# Reading mutations in a minibinder against a plasmid stabilization protein

The target is a plasmid stabilization protein from the Chryseobacterium group.

Target sequence: MTWTNKQIVSLLQDVNKVTLDLKNGKFNQFQRYSKDIRSALIGKKHVRMYFRKENESQIRILLFFDMRQNPEKIIDLLR

Starting binder sequence: SREEEIEEYAGLEDDEEIKSLLRQALRSSDLRRKGRLMAKIVARQAEVINENAAAGGPFRRTVSEEEFAENFYNLLLLGQQ

This is the structural model for those sequences.
């Protein structure tokens, strides 16, 4: 996939939408990776955004993973 | 124009810092600079979510901001192929 300006903006709009959902407490609707880490497919399913619920009021963004990369890299990047 | 492009991509215009960073990112032909600017945009978006959590402690990342910039640079680079 070649990243055009419209695709970059669309990706960032997807991040903003996930961010707003998390602000509204919608953490549990996202795909579970581990106990406190969930993820969302964004950028027309080319990118997986990982985030962790640190406590009742903190969410940390961990990683934007390009789905064309080797999935084994996720383990190292998220350890 | 850049201003028309920003309005076309509504939803990112509510924060003046994000608007400024986005204009710079869309204008840049340097993929590494573009990646750094995208990382800054995401960091600003995340600040809004963790506003109350950040009051007593910082928003924490498991990777450095430089690593987020590398994430986006790699995404952009793969898209060039």
């Amino acid at each position: 996939m070649t990243w055009t300006n419209k695709q970059i903006v669309s990706l960032l709009q997807d991040v903003n939408k996930v961010t707003l959902d998390l602000k509204n407490g919608k953490f549990n609707q996202f795909q579970r990776y581990s106990k406190d880490i969930r993820s969302a497919l964004i950028g027309k399913k080319h990118v997986r955004m990982y985030f962790r619920k640190e406590n009742e009021s903190q969410i940390r963004i961990l990683l934007f993973f390009d789905m064309r990369q080797n999935p084994e890299k996720i383990i190292d990047l998220l350890r | 124009s850049r201003e028309e492009e920003i309005e076309e991509y509504a939803g990112l215009e509510d924060d003046e810092e994000i608007k400024s960073l986005l204009r710079q990112a869309l204008r840049s032909s340097d993929l590494r600079r573009k990646g750094r600017l995208m990382a800054k945009i995401v960091a600003r978006q995340a600040e809004v979510i963790n506003e109350n959590a950040a009051a007593g402690g910082p928003f924490r990342r498991t990777v450095s901001e430089e690593e987020f910039a590398e994430n986006f640079y790699n995404l952009l680079l793969l898209g060039q192929q």

Every structure and binding effect described here is a computational prediction, and none comes from an experiment.

## Round 1: F68E

The predicted effect of F68E is neutral, so the starting design remains the parent sequence, the best so far and the basis for the next mutation. In the binder's fourth helix, F68 rests against target I61 and L62. Glutamate meets target F64 instead, while binder N71 loses its hydrogen bond to the F64 backbone and binder K34 leaves target I8. The contacts do not explain why a charge is tolerated on this hydrophobic surface.

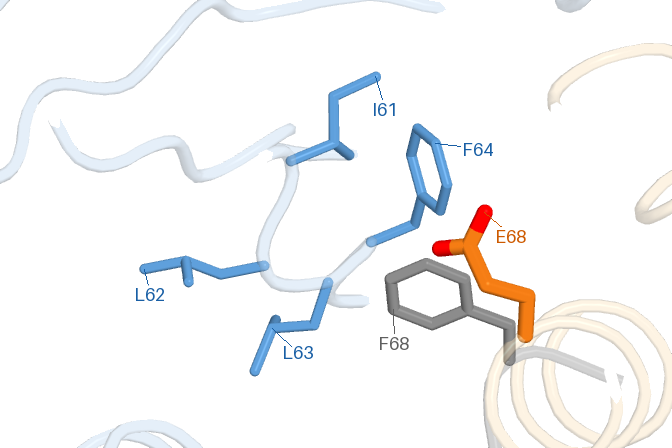
F68E is shown with the old side chain in gray, the new one in orange, and target I61, L62, L63 and F64 in blue. These views use one predicted model apiece and draw its polar contacts as dashes; a bond that most other predictions lack is treated as absent in the text.

## Round 2: L26I

L26I makes no appreciable difference to predicted binding and is set aside. From the binder's second helix, leucine reaches target N5, I8 and V9, whereas isoleucine reaches only N5. Moving a side chain's branch point can change its contacts without changing how the design fares.

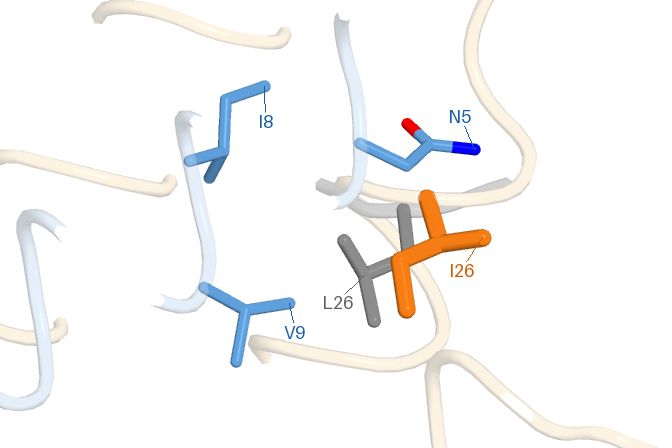
L26I appears beside target N5, I8 and V9.

## Round 3: G79A

With G79A, the predicted effect is neutral and the parent sequence stands. Binder G79, in the fourth helix, forms a backbone-to-backbone hydrogen bond with target T2. Alanine bonds to the backbone of target M1 instead and lies against T2 and W3, an apparently even exchange.

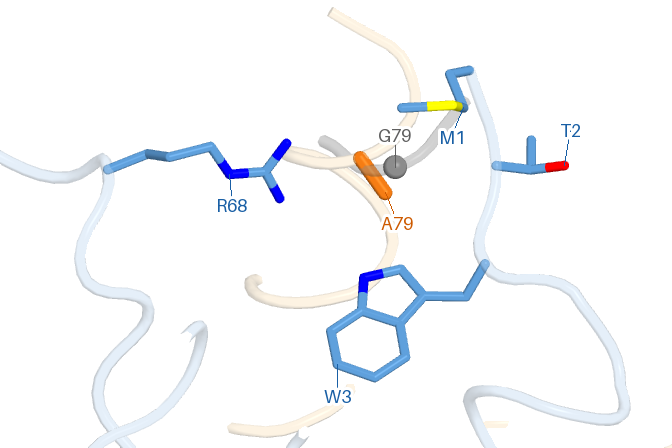
G79A is drawn with target M1, T2, W3 and R68.

## Round 4: N50V

N50V has a negligible predicted effect and is not kept. Neither asparagine nor valine makes lasting contact with the target from this spot in the binder's third helix, so the added hydrophobic surface probably has nothing to bury against.

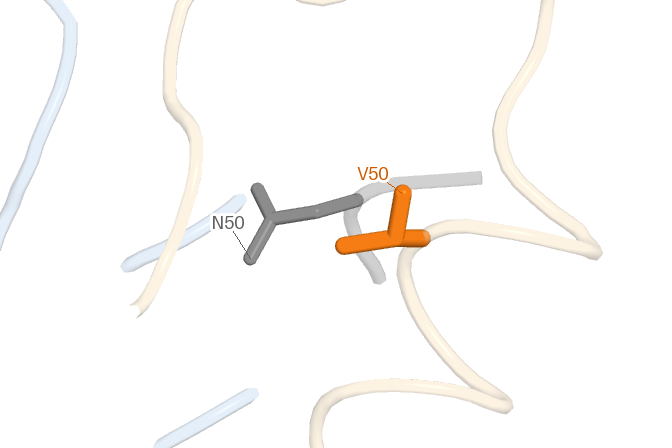
N50V is shown with the old binder overlaid on the new pose and no target residue near enough to draw.

## Round 5: G79D

The prediction for G79D is neutral, and glycine stays. Aspartate gives up the backbone hydrogen bond to target T2 and only grazes target M1 and R68. Elsewhere, binder E8 gains a backbone hydrogen bond with target Q13. Although aspartate and arginine carry opposite charges, their proximity brings no evident benefit.

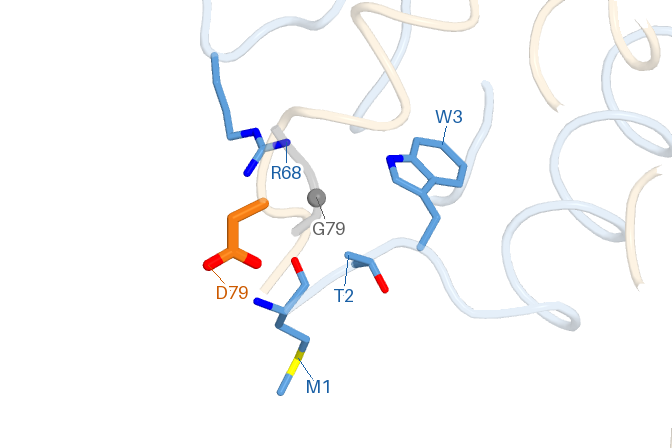
Target M1, T2, W3 and R68 are shown around G79D.

## Round 6: G79S

G79S also leaves predicted binding about level and is dropped. Like alanine, serine shifts the backbone hydrogen bond from target T2 to M1 and touches T2 and W3. Taken together, the variants suggest that binder position 79 accepts several small residues with little preference.

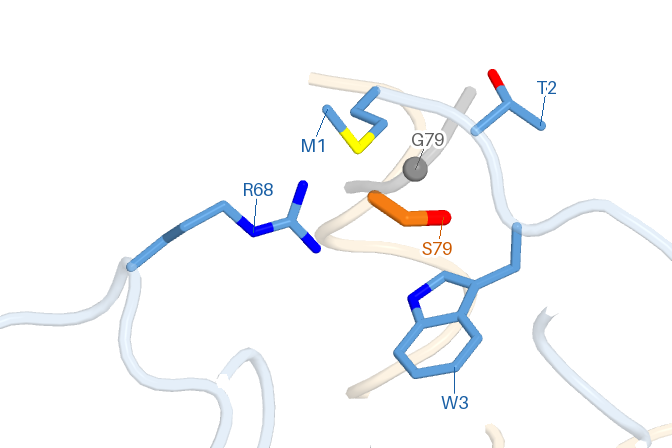
G79S is pictured near target M1, T2, W3 and R68.

## Round 7: L75I

The predicted effect of L75I is positive, and it enters the parent sequence. Leucine, in the binder's fourth helix, contacts target V47 and D66 and has a backbone hydrogen bond to target W3. Isoleucine keeps V47 and D66 and adds close contact with target W3 and F64, though the hydrogen bond is absent from this model. Binder M38 also gains target L12, while binder K34 loses target I8.

Isoleucine is the same size as leucine but branches nearer the backbone. The likely advantage is therefore shape, with the same hydrophobic bulk fitting better among the target's aromatic residues.

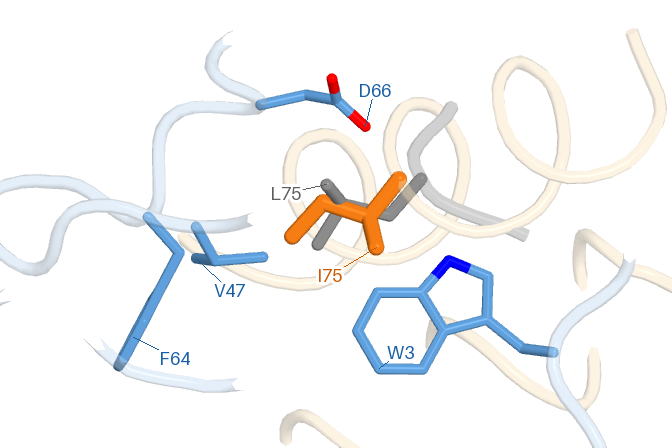
L75I is shown among target W3, V47, F64 and D66.

## Round 8: M38I

M38I is neutral in the prediction and is not carried forward. In the binder's third helix, flexible methionine spans target I8 and L12, while the shorter isoleucine retains only I8. This suggests that the newly acquired L12 contact was not the main benefit of L75I.

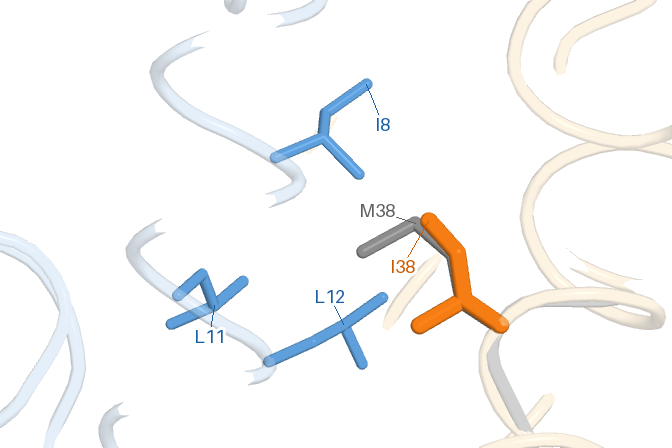
M38I appears with target I8, L11 and L12.

## Round 9: L26V

For L26V, the predicted effect is negligible, so leucine remains. Valine, like isoleucine before it, keeps target N5 and lets go of I8 and V9. Both results imply that the longer reach of binder L26 is dispensable.

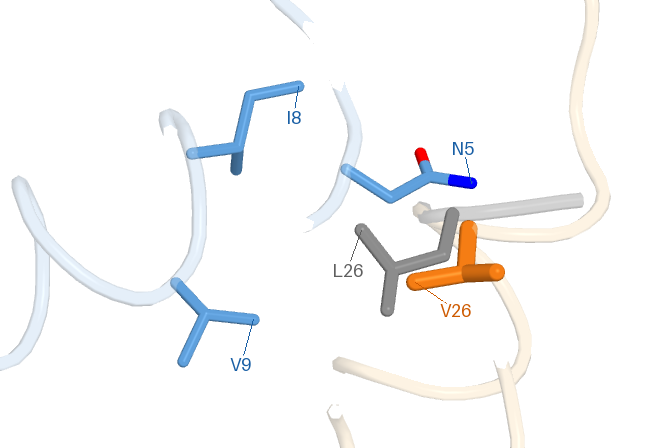
Target N5, I8 and V9 are drawn alongside L26V.

## Round 10: P58K

P58K has a neutral predicted effect, leaving the parent sequence intact. This binder loop proline touches target K23 and G25 and shares a backbone hydrogen bond with target I59. Lysine lacks that bond and merely brushes target K23, S57 and Q58. Why the looser contact costs so little is unclear.

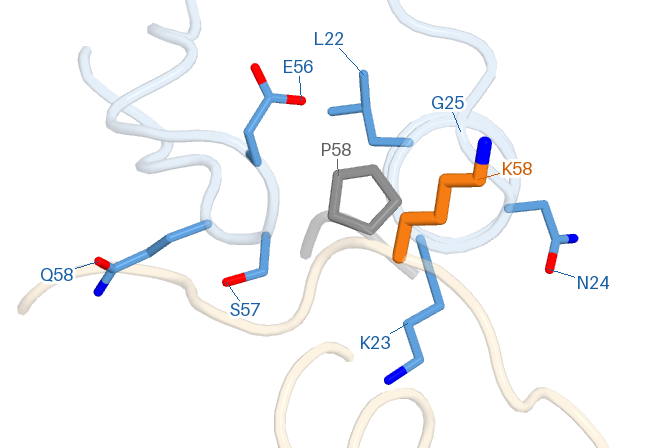
P58K is shown with target residues including K23, G25, S57 and Q58.

## Round 11: L78F

Predicted binding is essentially unchanged by L78F, which is not adopted. In the binder's fourth helix, either residue contacts target D66 and Q69 and makes a backbone hydrogen bond with target R68. Binder T62 also picks up target R60. The polar partners of position 78 probably offer little extra to a larger hydrophobic ring.

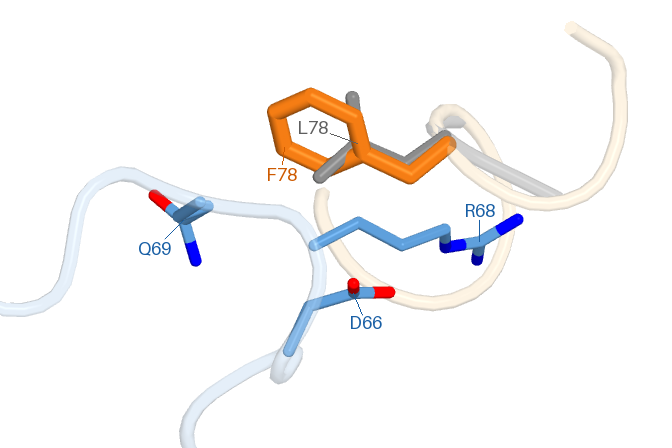
L78F is pictured with target D66, R68 and Q69.

## Round 12: N71I

The predicted effect of N71I is strongly negative, and asparagine is retained. Binder N71, in the fourth helix, lies against target F64 and hydrogen-bonds to its backbone. Isoleucine preserves the contact, but its side chain cannot form the bond. Binder M38, I75 and L78 also lose target L12, F64 and Q69, respectively, although binder F72 gains target L11.

Asparagine plausibly satisfies an exposed backbone group on the target strand and helps position the helix. The bond also vanishes with F68E at no evident cost, however, so the wider disturbance probably matters too.

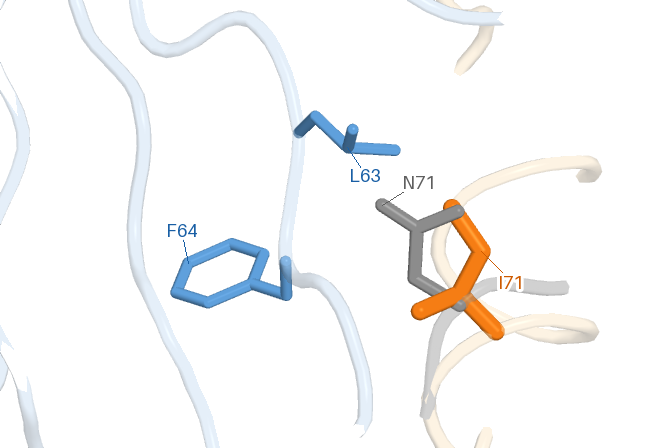
N71I is drawn next to target L63 and F64.

## Round 13: E13F

E13F has a positive predicted effect and joins L75I in the parent sequence. Glutamate in this binder loop has no stable target contact, whereas phenylalanine settles against V9 and Q13 on the target's helix. Binder Y9 additionally reaches target N5 and K6, while binder L12 loses target Q13 and binder A53 loses target K23.

An aromatic ring can cover both a valine and the nonpolar stem of a glutamine. The gain likely comes from bringing an idle position into the interface, something N50V does not do.

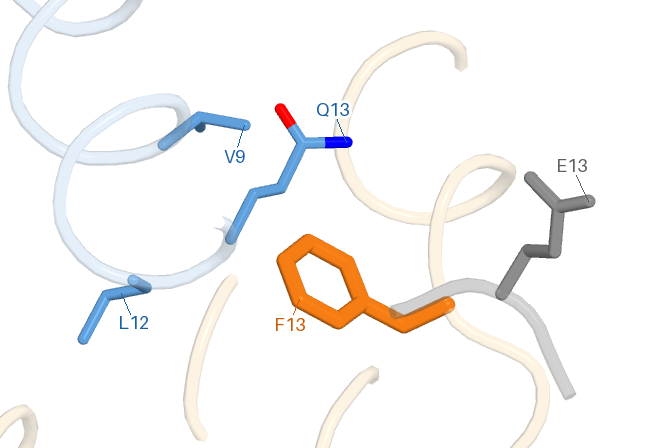
E13F appears beside target V9, L12 and Q13.

## Round 14: Y73E

Y73E comes out neutral in the prediction and is left behind. Although this position belongs to the binder's fourth helix, neither residue engages the target steadily. Successive residues in a helix point in different directions, which may explain why such a drastic chemical change is tolerated.

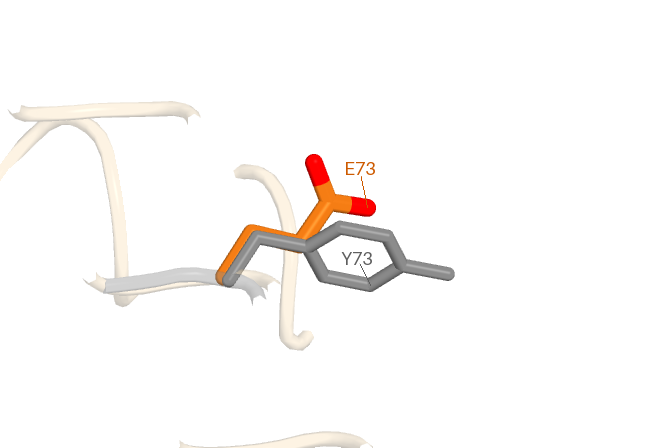
Y73E is shown with no target residue close enough to include.

## Round 15: Q45L

The predicted effect of Q45L is negligible, and glutamine stays. From the binder's third helix, Q45 hydrogen-bonds to the backbone of target L12 and leans on target N16. Leucine keeps only N16, and binder F13, M38 and F59 lose target V9, L12 and K23, respectively. The contacts alone do not explain why these losses are so much milder than those of N71I.

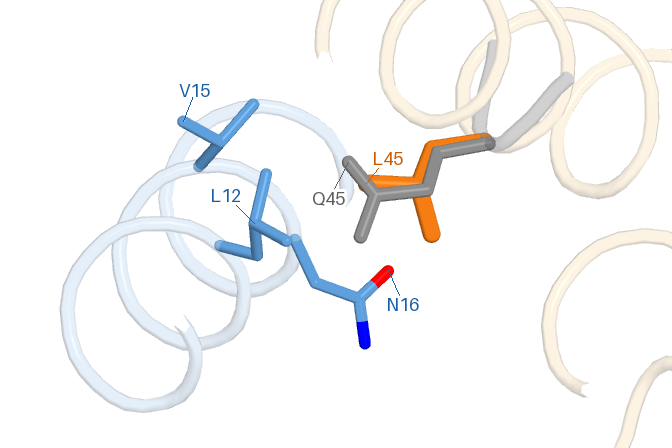
Q45L is drawn with target L12, V15 and N16.

## Round 16: P58S

P58S neither helps nor harms predicted binding, so proline is kept. Serine loses the backbone hydrogen bond to target I59 and makes only glancing contact with target S57 and Q58. As with lysine, the binder seems able to spare the bond at this position.

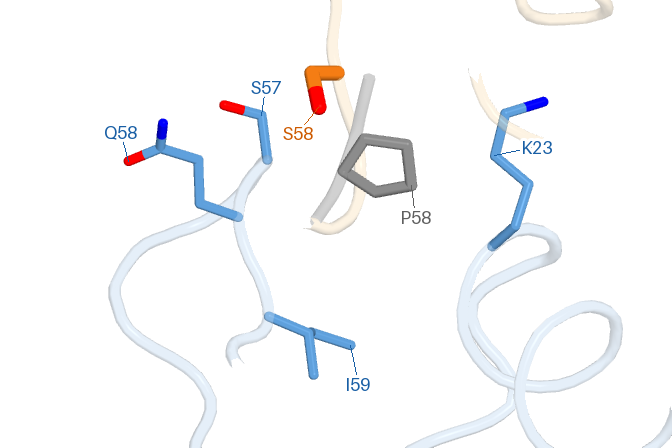
Target K23, S57, Q58 and I59 are shown around P58S.

## Round 17: I49A

For I49A the predicted effect is positive, and the parent sequence now carries it with E13F and L75I. Isoleucine, in the binder's third helix, contacts target T19, L20 and K23, while alanine touches only K23. Other contacts form, however: binder A53 with target K23, binder P58 with target I59, and binder F13 with target L12.

A smaller side chain may let the neighboring loop sit closer to the target. Alanine also favors helices more than isoleucine does, and this round cannot separate the two explanations.

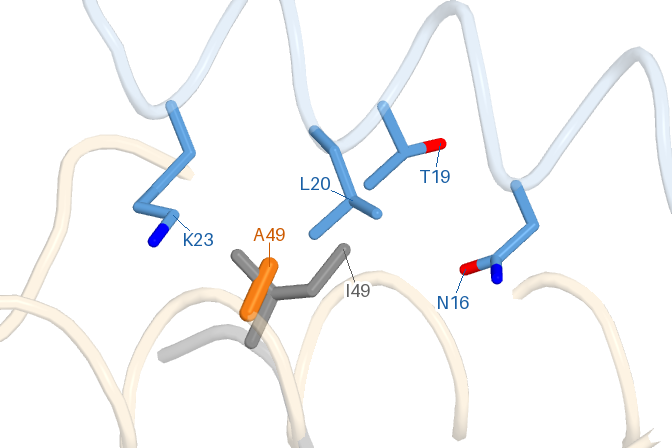
I49A is pictured with target N16, T19, L20 and K23.

## Round 18: F72Y

F72Y has a large negative predicted effect and is rejected. Both rings contact target F64 from the binder's fourth helix, but with tyrosine, binder P58 no longer nestles against target I59 and binder G79 loses its backbone hydrogen bond to target T2.

Tyrosine adds only a hydroxyl group. In snug, nonpolar surroundings, that group may crowd its neighbors or be buried without a partner, though the contacts do not establish either cause.

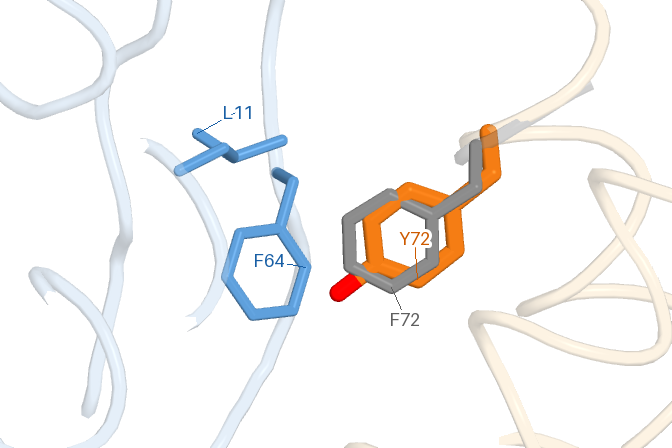
F72Y is shown beside target L11 and F64.

## Round 19: L12M

With L12M, the predicted effect is neutral and the parent sequence is unchanged. In the binder's first helix, leucine and methionine both just skim target V9 and Q13, so swapping these nonpolar residues probably alters little at the interface.

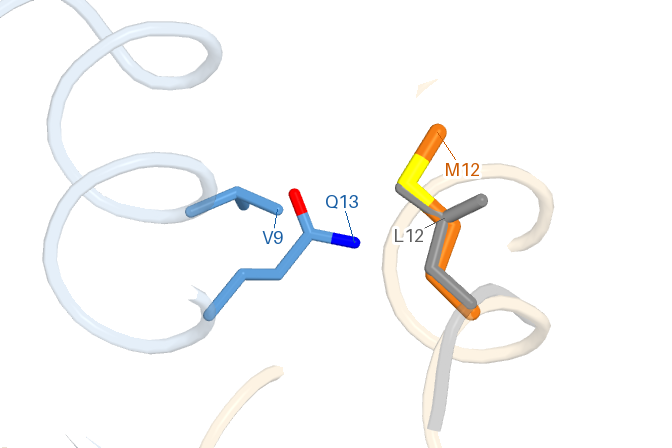
L12M appears with target V9 and Q13.

## The resulting design: E13F/I49A/L75I

The best design overall is E13F/I49A/L75I. Its predicted effect relative to the start is strongly positive, and its interface is modelled with confidence.

Final binder sequence: SREEEIEEYAGLFDDEEIKSLLRQALRSSDLRRKGRLMAKIVARQAEVANENAAAGGPFRRTVSEEEFAENFYNILLLGQQ

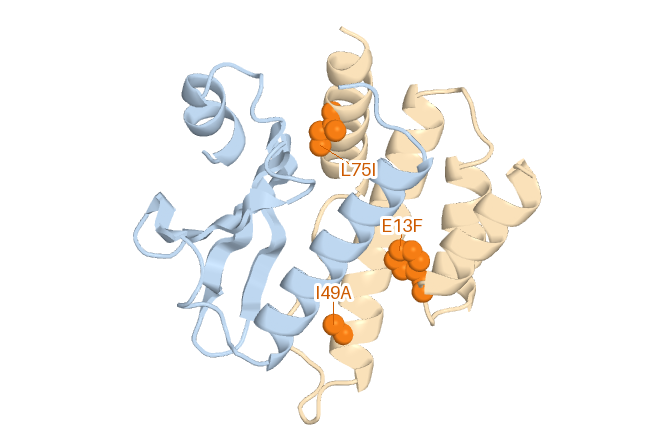
The whole final complex shows the target in pale blue, the binder in pale orange, and the E13F/I49A/L75I side chains as orange spheres.

## What this target wants from a binder

The predictions favor well-fitted hydrophobic side chains around target W3, V47 and F64. In the binder's fourth helix, that means isoleucine over leucine at 75 and phenylalanine at 72, alongside an asparagine at 71 that can bond to the target backbone.

Along the target's helix, they favor phenylalanine at binder position 13, covering target V9, L12 and Q13, and a small alanine at binder position 49, opposite target K23. Binder Y9, L22, I41, V42, F59 and L76 supply further nonpolar contact in the model, but their preferences are untested.

The mutations to avoid are N71I, which removes a polar amide, and F72Y, which adds a hydroxyl right next door. Those tried at binder positions 12, 26, 38, 45, 50, 58, 68, 73, 78 and 79 make little predicted difference. Across the series, the predictions favor matching shape and polarity to each site over simply adding bulk or hydrophobicity.